# Editing a minibinder against a RimJ/RimL family N-acetyltransferase

The target is a RimJ/RimL family protein N-acetyltransferase from Bacillales.

Target sequence: MDYRVLTSEDAEEYLRIRLESLKLNPEAFASNYEDKVAEEDALNKTAIRLKPTNFSFTMGAFDGDALVSVVTFMRESPSKMMHKGSIFAVFTTPSYRGKGIAKALFKELLKKLDEVEGLEQIMLTVVSSNQSAVKLYESLGFESFGTEKNAMKVDGSYYDEDYMMMFLK

Starting binder: SPGDSPETRGFKALRRGRYERFLAFLEELRRQVRELIESGASEEAVRDKVIELLSYYYNYTEFPP

Co-folded model of the target and the binder:
Amino acid sequence: MDYRVLTSEDAEEYLRIRLESLKLNPEAFASNYEDKVAEEDALNKTAIRLKPTNFSFTMGAFDGDALVSVVTFMRESPSKMMHKGSIFAVFTTPSYRGKGIAKALFKELLKKLDEVEGLEQIMLTVVSSNQSAVKLYESLGFESFGTEKNAMKVDGSYYDEDYMMMFLK
Amino acid sequence: SPGDSPETRGFKALRRGRYERFLAFLEELRRQVRELIESGASEEAVRDKVIELLSYYYNYTEFPP
């Protein structure tokens, strides 16, 4: 398993796994599958988005050439808030789940975040009923600090979201 | 909103704040592009700043609150 920061060259594989994630876990993401499928110029937009900047980057786990697990980091932009950042779009292809890949990817992410000068804390949201993900984040050092009731409504069903954070230093 | 709990109002305020900060920093990046052009910066420097702006915009639209 190869763990690395994605670049614009990874846009095709990223778009493929992003579409998979939106189709399989619509309750986990605010974006929806149908809009992403219909999005004009999606590949070029993905390539631009993946380029690492001072404020964001995406990491992935590769089995050979296949991208199987992803995570995105975004730093807060106001100067008074740049000690903080957020994690988005965590997903592992189902056939690769339960193998410690997501935990290993997150550990590599944390190593990269240690290199980010002045970054002190990160947060994420996770569907409250996804106890496997909640336990993963707890094992990495995240703690819940709030729950948003009915954060998402998908096909008539409501999903609560836990807000979790960890200090890096 | 009188129908919302205090917790719900808090989460709505957090999302509004994120949107406002997004717009403010997007405008700051646009200002930086204009300043580079006006100061005669290289085509490469201007192009890199435009890409940074577009990356910031597309990351926000990909992961809306």
């Amino acid at each position: 398993m190869d763990y690395r920061v994605l670049t614009s060259e990874d846009a095709e594989e990223y778009l493929r796994i992003r579409l998979e994630s939106l189709k399989l876990n619509p309750e986990a993401f605010a974006s929806n599958y149908e809009d992403k499928v219909a999005e004009e110029d999606a590949l070029n937009k993905t390539a631009i988005r993946l380029k690492p900047t001072n404020f964001s980057f995406t990491m992935g786990a590769f089995d050979g050439d296949a991208l199987v697990s992803v995570v995105t980091f975004m730093r807060e932009s106001p100067s008074k808030m740049m000690h903080k950042g957020s994690i988005f779009a965590v997903f592992t292809t189902p056939s690769y789940r339960g193998k410690g890949i997501a935990k290993a990817l997150f550990k590599e992410l944390l190593k990269k975040l240690d290199e980010v000068e002045g970054l002190e804390q990160i947060m994420l949201t996770v569907v409250s009923s996804n106890q496997s993900a909640v336990k993963l984040y707890e094992s990495l050092g995240f703690e819940s600090f709030g729950t948003e009731k009915n954060a998402m409504k998908v096909d008539g069903s409501y999903y609560d979201e836990d807000y979790m954070m960890m200090f890096l230093k | 909103s009188p129908g919302d709990s205090p917790e719900t109002r808090g989460f709505k305020a957090l999302r509004r704040g994120r949107y406002e900060r997004f717009l403010a920093f997007l405008e700051e990046l646009r200002r930086q592009v204009r300043e580079l052009i006006e100061s005669g910066a290289s085509e490469e420097a201007v192009r890199d700043k435009v890409i940074e702006l577009l990356s910031y915009y597309y990351n926000y639209t990909e992961f809306p609150p």

All structures and binding changes described here are computer predictions, not laboratory measurements.

## Round 1: R21->E/P64->Q

The binder's R21 forms a salt bridge with target E76 and lies against P78 and M81, while binder P64 grazes target A30 and S31. What does R21->E/P64->Q do?

It comes out level in the prediction, so the starting design remains the baseline, the best so far. E21 still touches P78 and M81, and Q64 reaches target F88. The binder's R18 now pairs with E76, perhaps making up for the lost bridge.

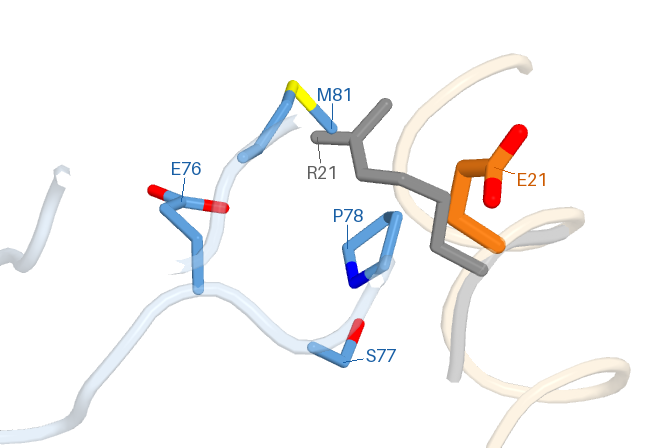
R21->E near target E76, S77, P78 and M81, with the old side chain gray, the new one orange and target residues blue. Each close-up shows one of several predicted models, with close polar atoms joined by dashes; the text counts only contacts that most of the models share.

## Round 2: R21->M/L54->M

Binder L54 rests on target I48. How does R21->M/L54->M fare, with methionine there and in place of the arginine facing target E76?

The pair comes out far behind in the prediction and is dropped. No reliable bound structure emerges, and either edit could be responsible.

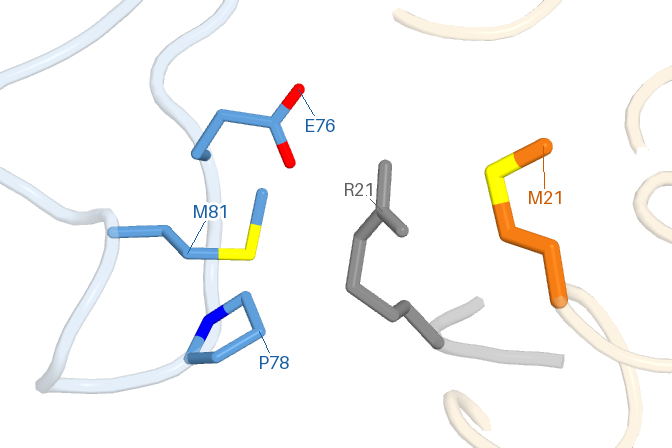
R21->M overlaid on the baseline's pose, near target E76, P78 and M81.

## Round 3: R21->W

What about R21->W alone, offering a large ring to target E76, P78 and M81?

In the prediction it comes out far behind, with no dependable placement. Since glutamate was tolerated in round 1, this site may prefer a flexible, charged side chain to a bulky hydrophobic one.

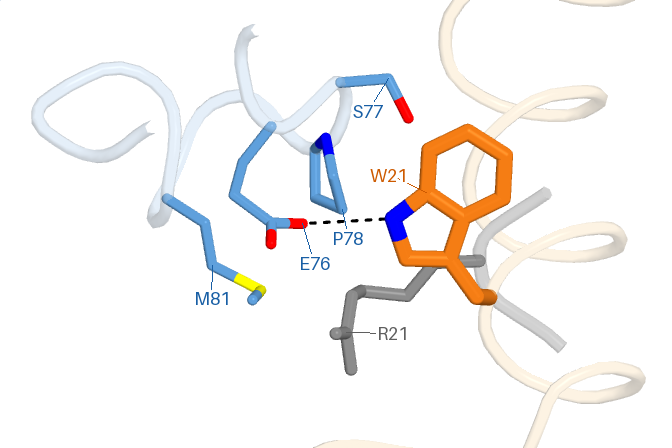
R21->W beside target E76, S77, P78 and M81.

## Round 4: F11->S

Binder F11 lies across target T147, E148 and Y163. Where does F11->S leave the design?

It comes out behind in the prediction. Serine touches only E148, and is probably too small to cover the strand surface as the ring does.

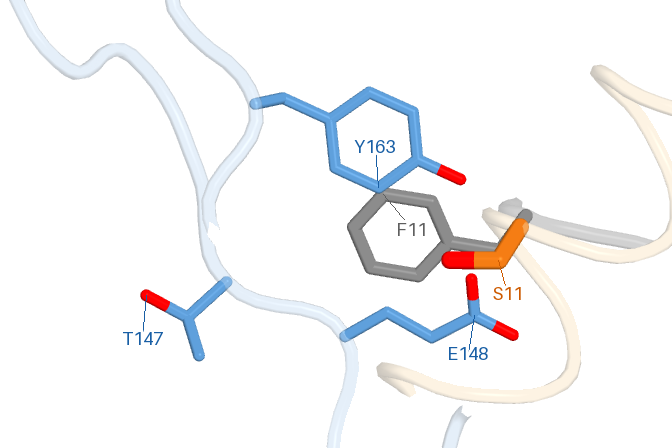
F11->S with target T147, E148 and Y163.

## Round 5: R31->E

Binder R31, in the first helix, has no consistent contact with the target. Does reversing its charge with R31->E matter?

The prediction puts it about level, and the baseline stands. E31 makes no lasting contact either, which likely explains the indifference.

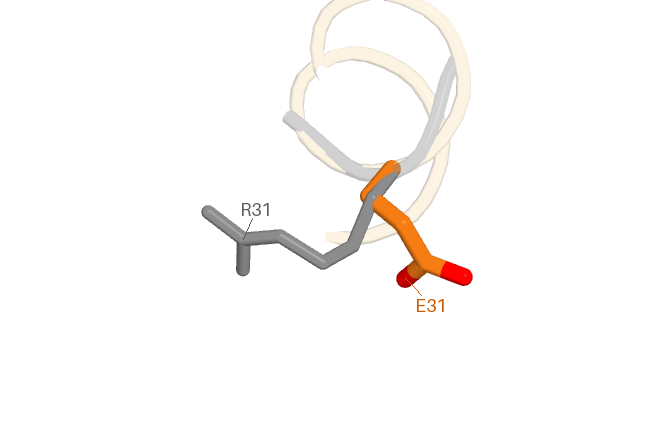
R31->E, with no target residue near enough to draw.

## Round 6: E52->M/S55->L

In the second helix, binder E52 brushes target F55 and binder S55 sits against target I48. What follows from the more hydrophobic E52->M/S55->L?

This variant comes out far behind, and the prediction cannot place it with confidence. Leucine may fit poorly where a small polar group sat, but the edits cannot be separated.

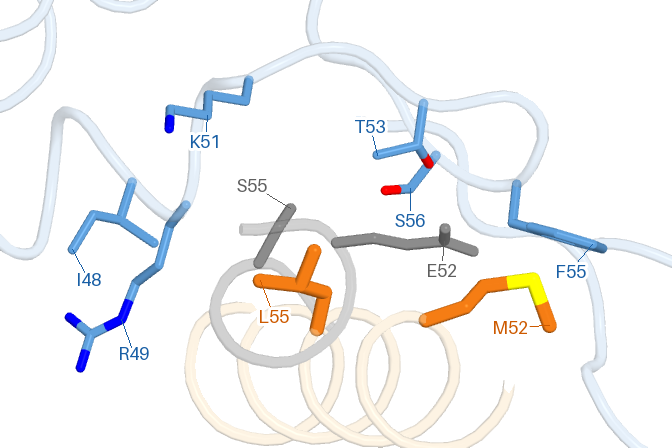
E52->M/S55->L near target I48, R49, K51, T53, F55 and S56.

## Round 7: E62->K

Binder E62 forms salt bridges with target R18 and K36, touches R49, and makes backbone hydrogen bonds with R18 and S31. The target's acidic E39 is also close. How does E62->K turn out?

The prediction leaves it far behind, without a trustworthy pose. Lysine might suit E39, but repulsion from the surrounding basic residues probably dominates.

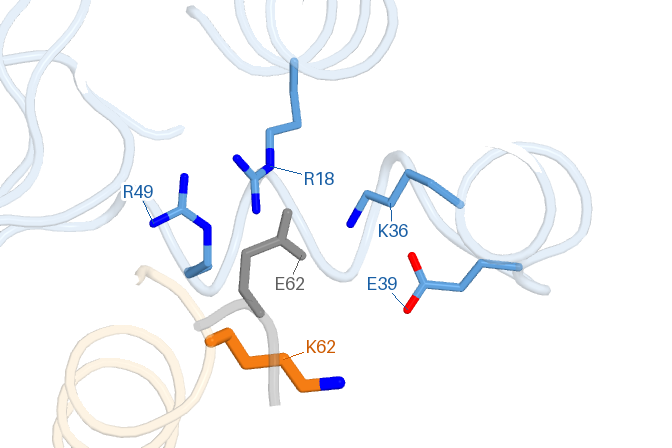
E62->K overlaid on the baseline's pose, among target R18, K36, E39 and R49.

## Round 8: R18->D/L54->Q

The binder's own R18 only skims target F88, and its L54 leans on target I48. What is the effect of R18->D/L54->Q?

Together they come out far behind in the prediction, with no settled binding mode. Glutamine may be a poor partner for I48, though the charge reversal could equally be the cause.

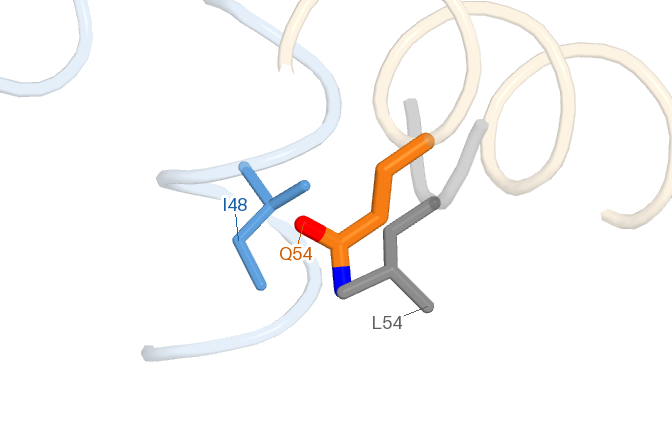
L54->Q beside target I48.

## Round 9: N59->E

Binder N59 hydrogen-bonds to target S56 and R49, including the R49 backbone, and touches M74. With that arginine nearby, what does N59->E bring?

It comes out far behind in the prediction, and its position on the target is uncertain. Asparagine can donate a hydrogen bond to a backbone carbonyl and glutamate cannot, which may outweigh any attraction to R49.

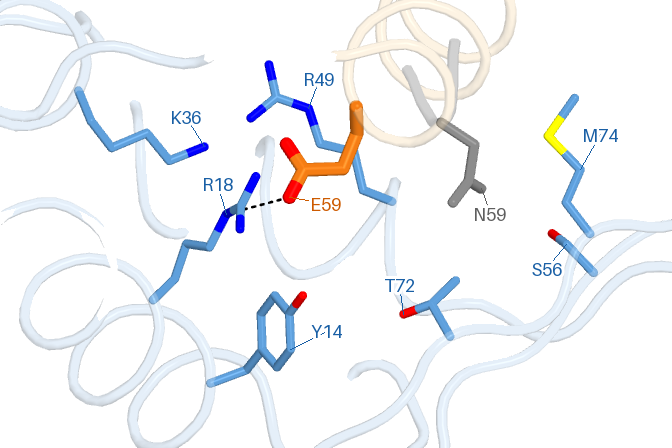
N59->E among target residues including R49, S56, T72 and M74.

## Round 10: L14->M

Binder L14 makes no regular contact with the target. Does the conservative L14->M change anything?

It comes out ahead in the prediction and becomes the baseline. M14 meets target Y163, probably because its longer, unbranched side chain spans a gap that leucine cannot.

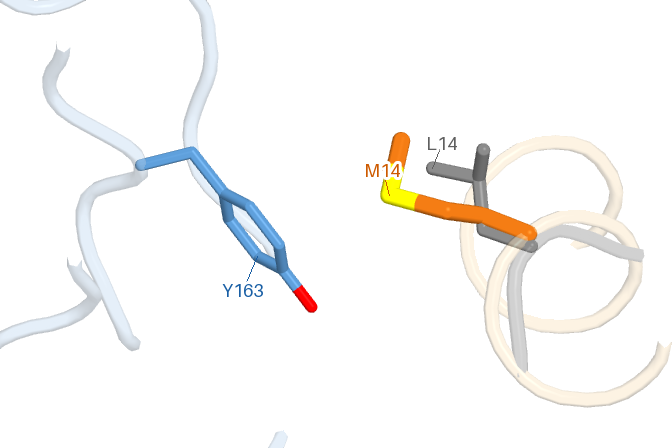
L14->M next to target Y163.

## Round 11: F25->L/E62->L

Binder F25 lies against target F55 and S77, and binder E62 bridges to target R18 and K36. What happens with F25->L/E62->L?

The prediction has this pair far behind. L25 keeps the same neighbors, and L62 retains a backbone bond to S31 and touches K36, but the salt bridges vanish. Binder Y56 also loses target S77. The missing charge is the likelier cause, though it is not tested alone here.

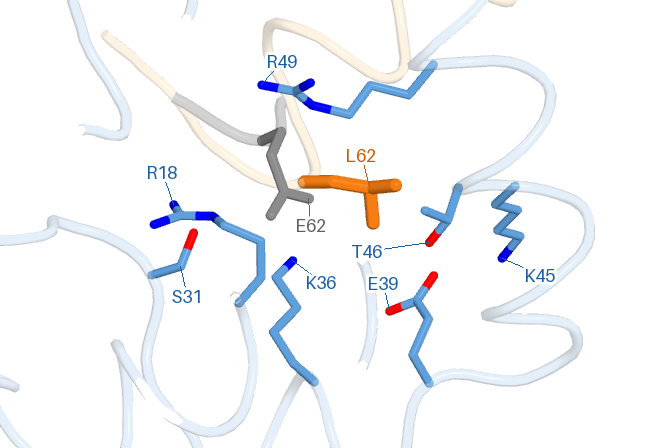
E62->L with target residues including R18, S31, K36 and R49.

## Round 12: R21->V/F63->Y

Binder F63 nestles among target R18, R49, T72, F88 and A89, while binder R21 pairs with target E76. How does R21->V/F63->Y compare?

It comes out far behind, with no convincing complex predicted. The added hydroxyl may crowd the pocket, but valine could be enough to explain the result, given the earlier hydrophobic edits at position 21.

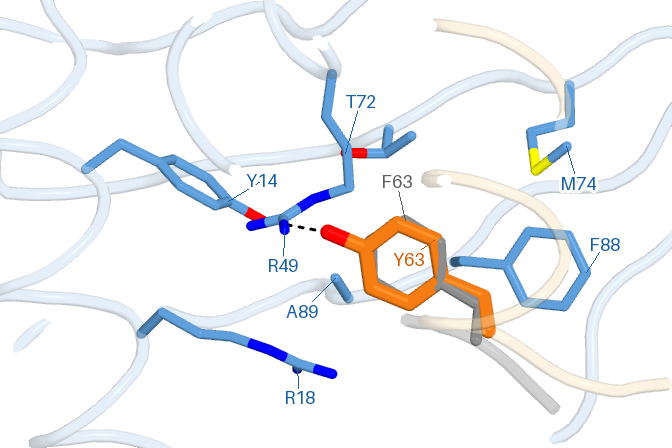
F63->Y among target residues including R18, R49, T72, F88 and A89.

## Round 13: T61->Y/E62->D

Binder T61 lightly touches target S31, next to binder E62 and its salt bridges. What comes of T61->Y/E62->D, which adds a ring and shortens the acid?

Far behind is where it comes out in the prediction, which finds no reliable pose. Aspartate may be too short for target R18 and K36, or tyrosine too bulky.

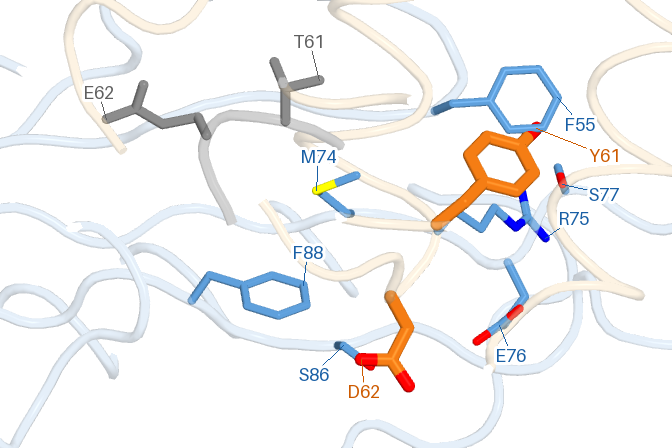
T61->Y/E62->D overlaid on the baseline's pose, with target residues including F55, M74, E76 and F88.

## Round 14: S55->N/P64->V

Binder S55 contacts target I48, and P64, in the binder's tail, just reaches target A30 and S31. Which way does S55->N/P64->V move the design?

The pair comes out ahead in the prediction, and both edits join M14 in the baseline. N55 hydrogen-bonds to target S56 and the backbone of I48, R49 and K51. V64 settles against target M74 and F88, and binder F63 also reaches M74, although binder N59 loses a hydrogen bond to R49. Either the polar network or the hydrophobic contact could supply the gain.

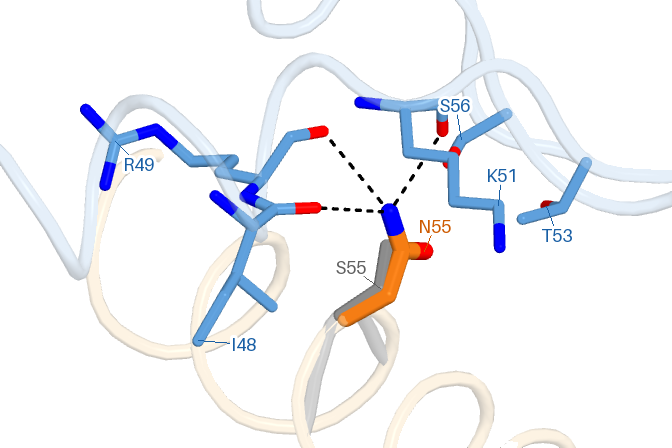
S55->N with target I48, R49, K51, T53 and S56.

## Round 15: E62->I/F63->V

Binder E62 now bridges to target R49 as well as R18 and K36, and binder F63 occupies the pocket beside target T72, M74, F88 and A89. What does E62->I/F63->V yield?

The prediction ranks it far behind and gives no credible placement. Losing the charge, underfilling the pocket and putting β-branched residues in a helix may all contribute.

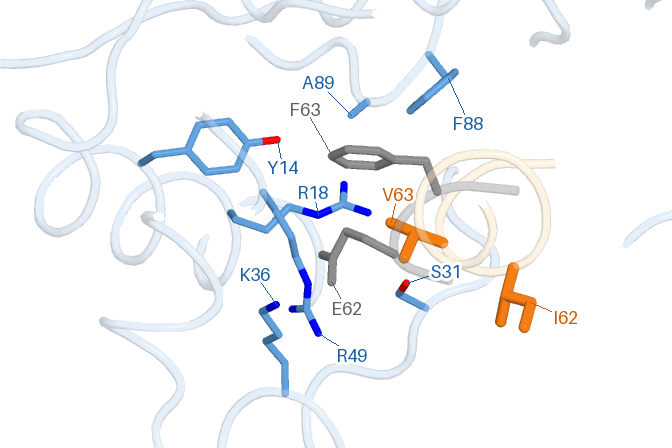
E62->I/F63->V near target residues including R18, K36, R49, F88 and A89.

## Round 16: F25->H/E43->K

Binder F25 touches target F55 and S77, whereas binder E43 has no stable target contact. How does F25->H/E43->K do?

It comes out ahead in the prediction, and both edits are carried forward. H25 keeps only S77, and K43 makes no steady contact. Elsewhere, binder E7 gains target G146 and a hydrogen bond to the T147 backbone, and binder F11 reaches target F145, while binder Y56 and F63 lose some packing. The first helix may sit differently, but contacts at the edited positions do not explain the gain.

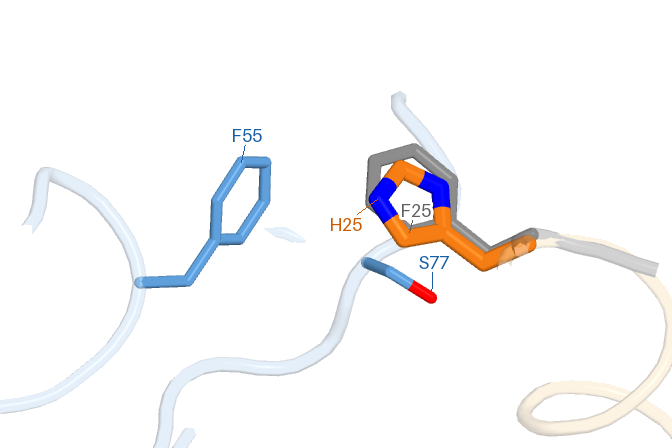
F25->H near target F55 and S77.

## Round 17: R15->E

Binder R15 forms a salt bridge with target E148 and a hydrogen bond with Y163. What is the result of R15->E?

It comes out far behind in the prediction and is not kept. E15 merely grazes target M123, and binder E7 loses its hold on target G146 and T147. Repulsion from E148 probably unsettles this end of the helix.

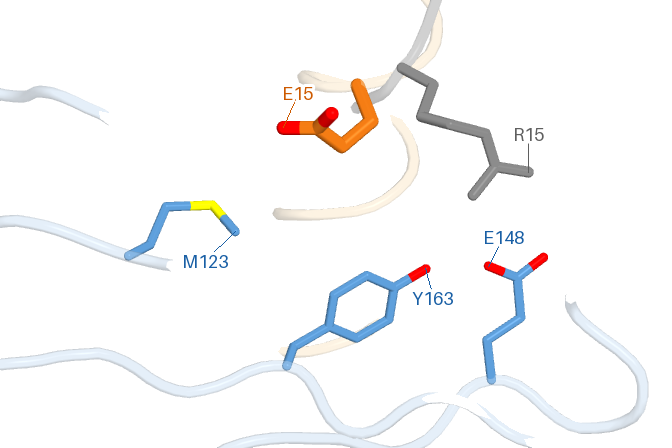
R15->E with target M123, E148 and Y163.

## What this target wants from a binder

The best design, from round 16, carries L14->M/F25->H/E43->K/S55->N/P64->V. It comes out far ahead of the start in the prediction, with a confidently modelled interface.

Its sequence: SPGDSPETRGFKAMRRGRYERFLAHLEELRRQVRELIESGASKEAVRDKVIELLNYYYNYTEFVP

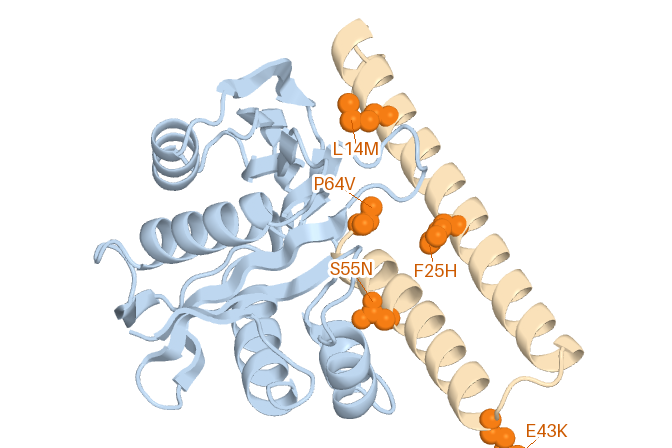
The final complex, with the target pale blue, the binder pale orange and side chains that differ from the start as orange spheres.

On the binder's first helix, the predictions favor a large ring at 11, methionine at 14 and arginine at 15, all gathered around target Y163, with the arginine also pairing with E148. Position 21, near target E76, appears to want a flexible, charged side chain. Histidine suits 25, at least alongside K43.

On the second helix, they favor asparagines at 55 and 59 to bond with the target backbone around R49, and glutamate at 62 facing target R18 and K36. Binder L54 and Y58 cover target I48, while F63 and V64 supply hydrophobic contact around target F88. The evidence for 54, 55, 63 and 64 comes only from paired edits, and 58 is untested.

The predictions argue most directly against reversing the charge at binder position 15 or 62, placing glutamate at 59, putting tryptophan at 21, or shrinking the ring at 11 to serine.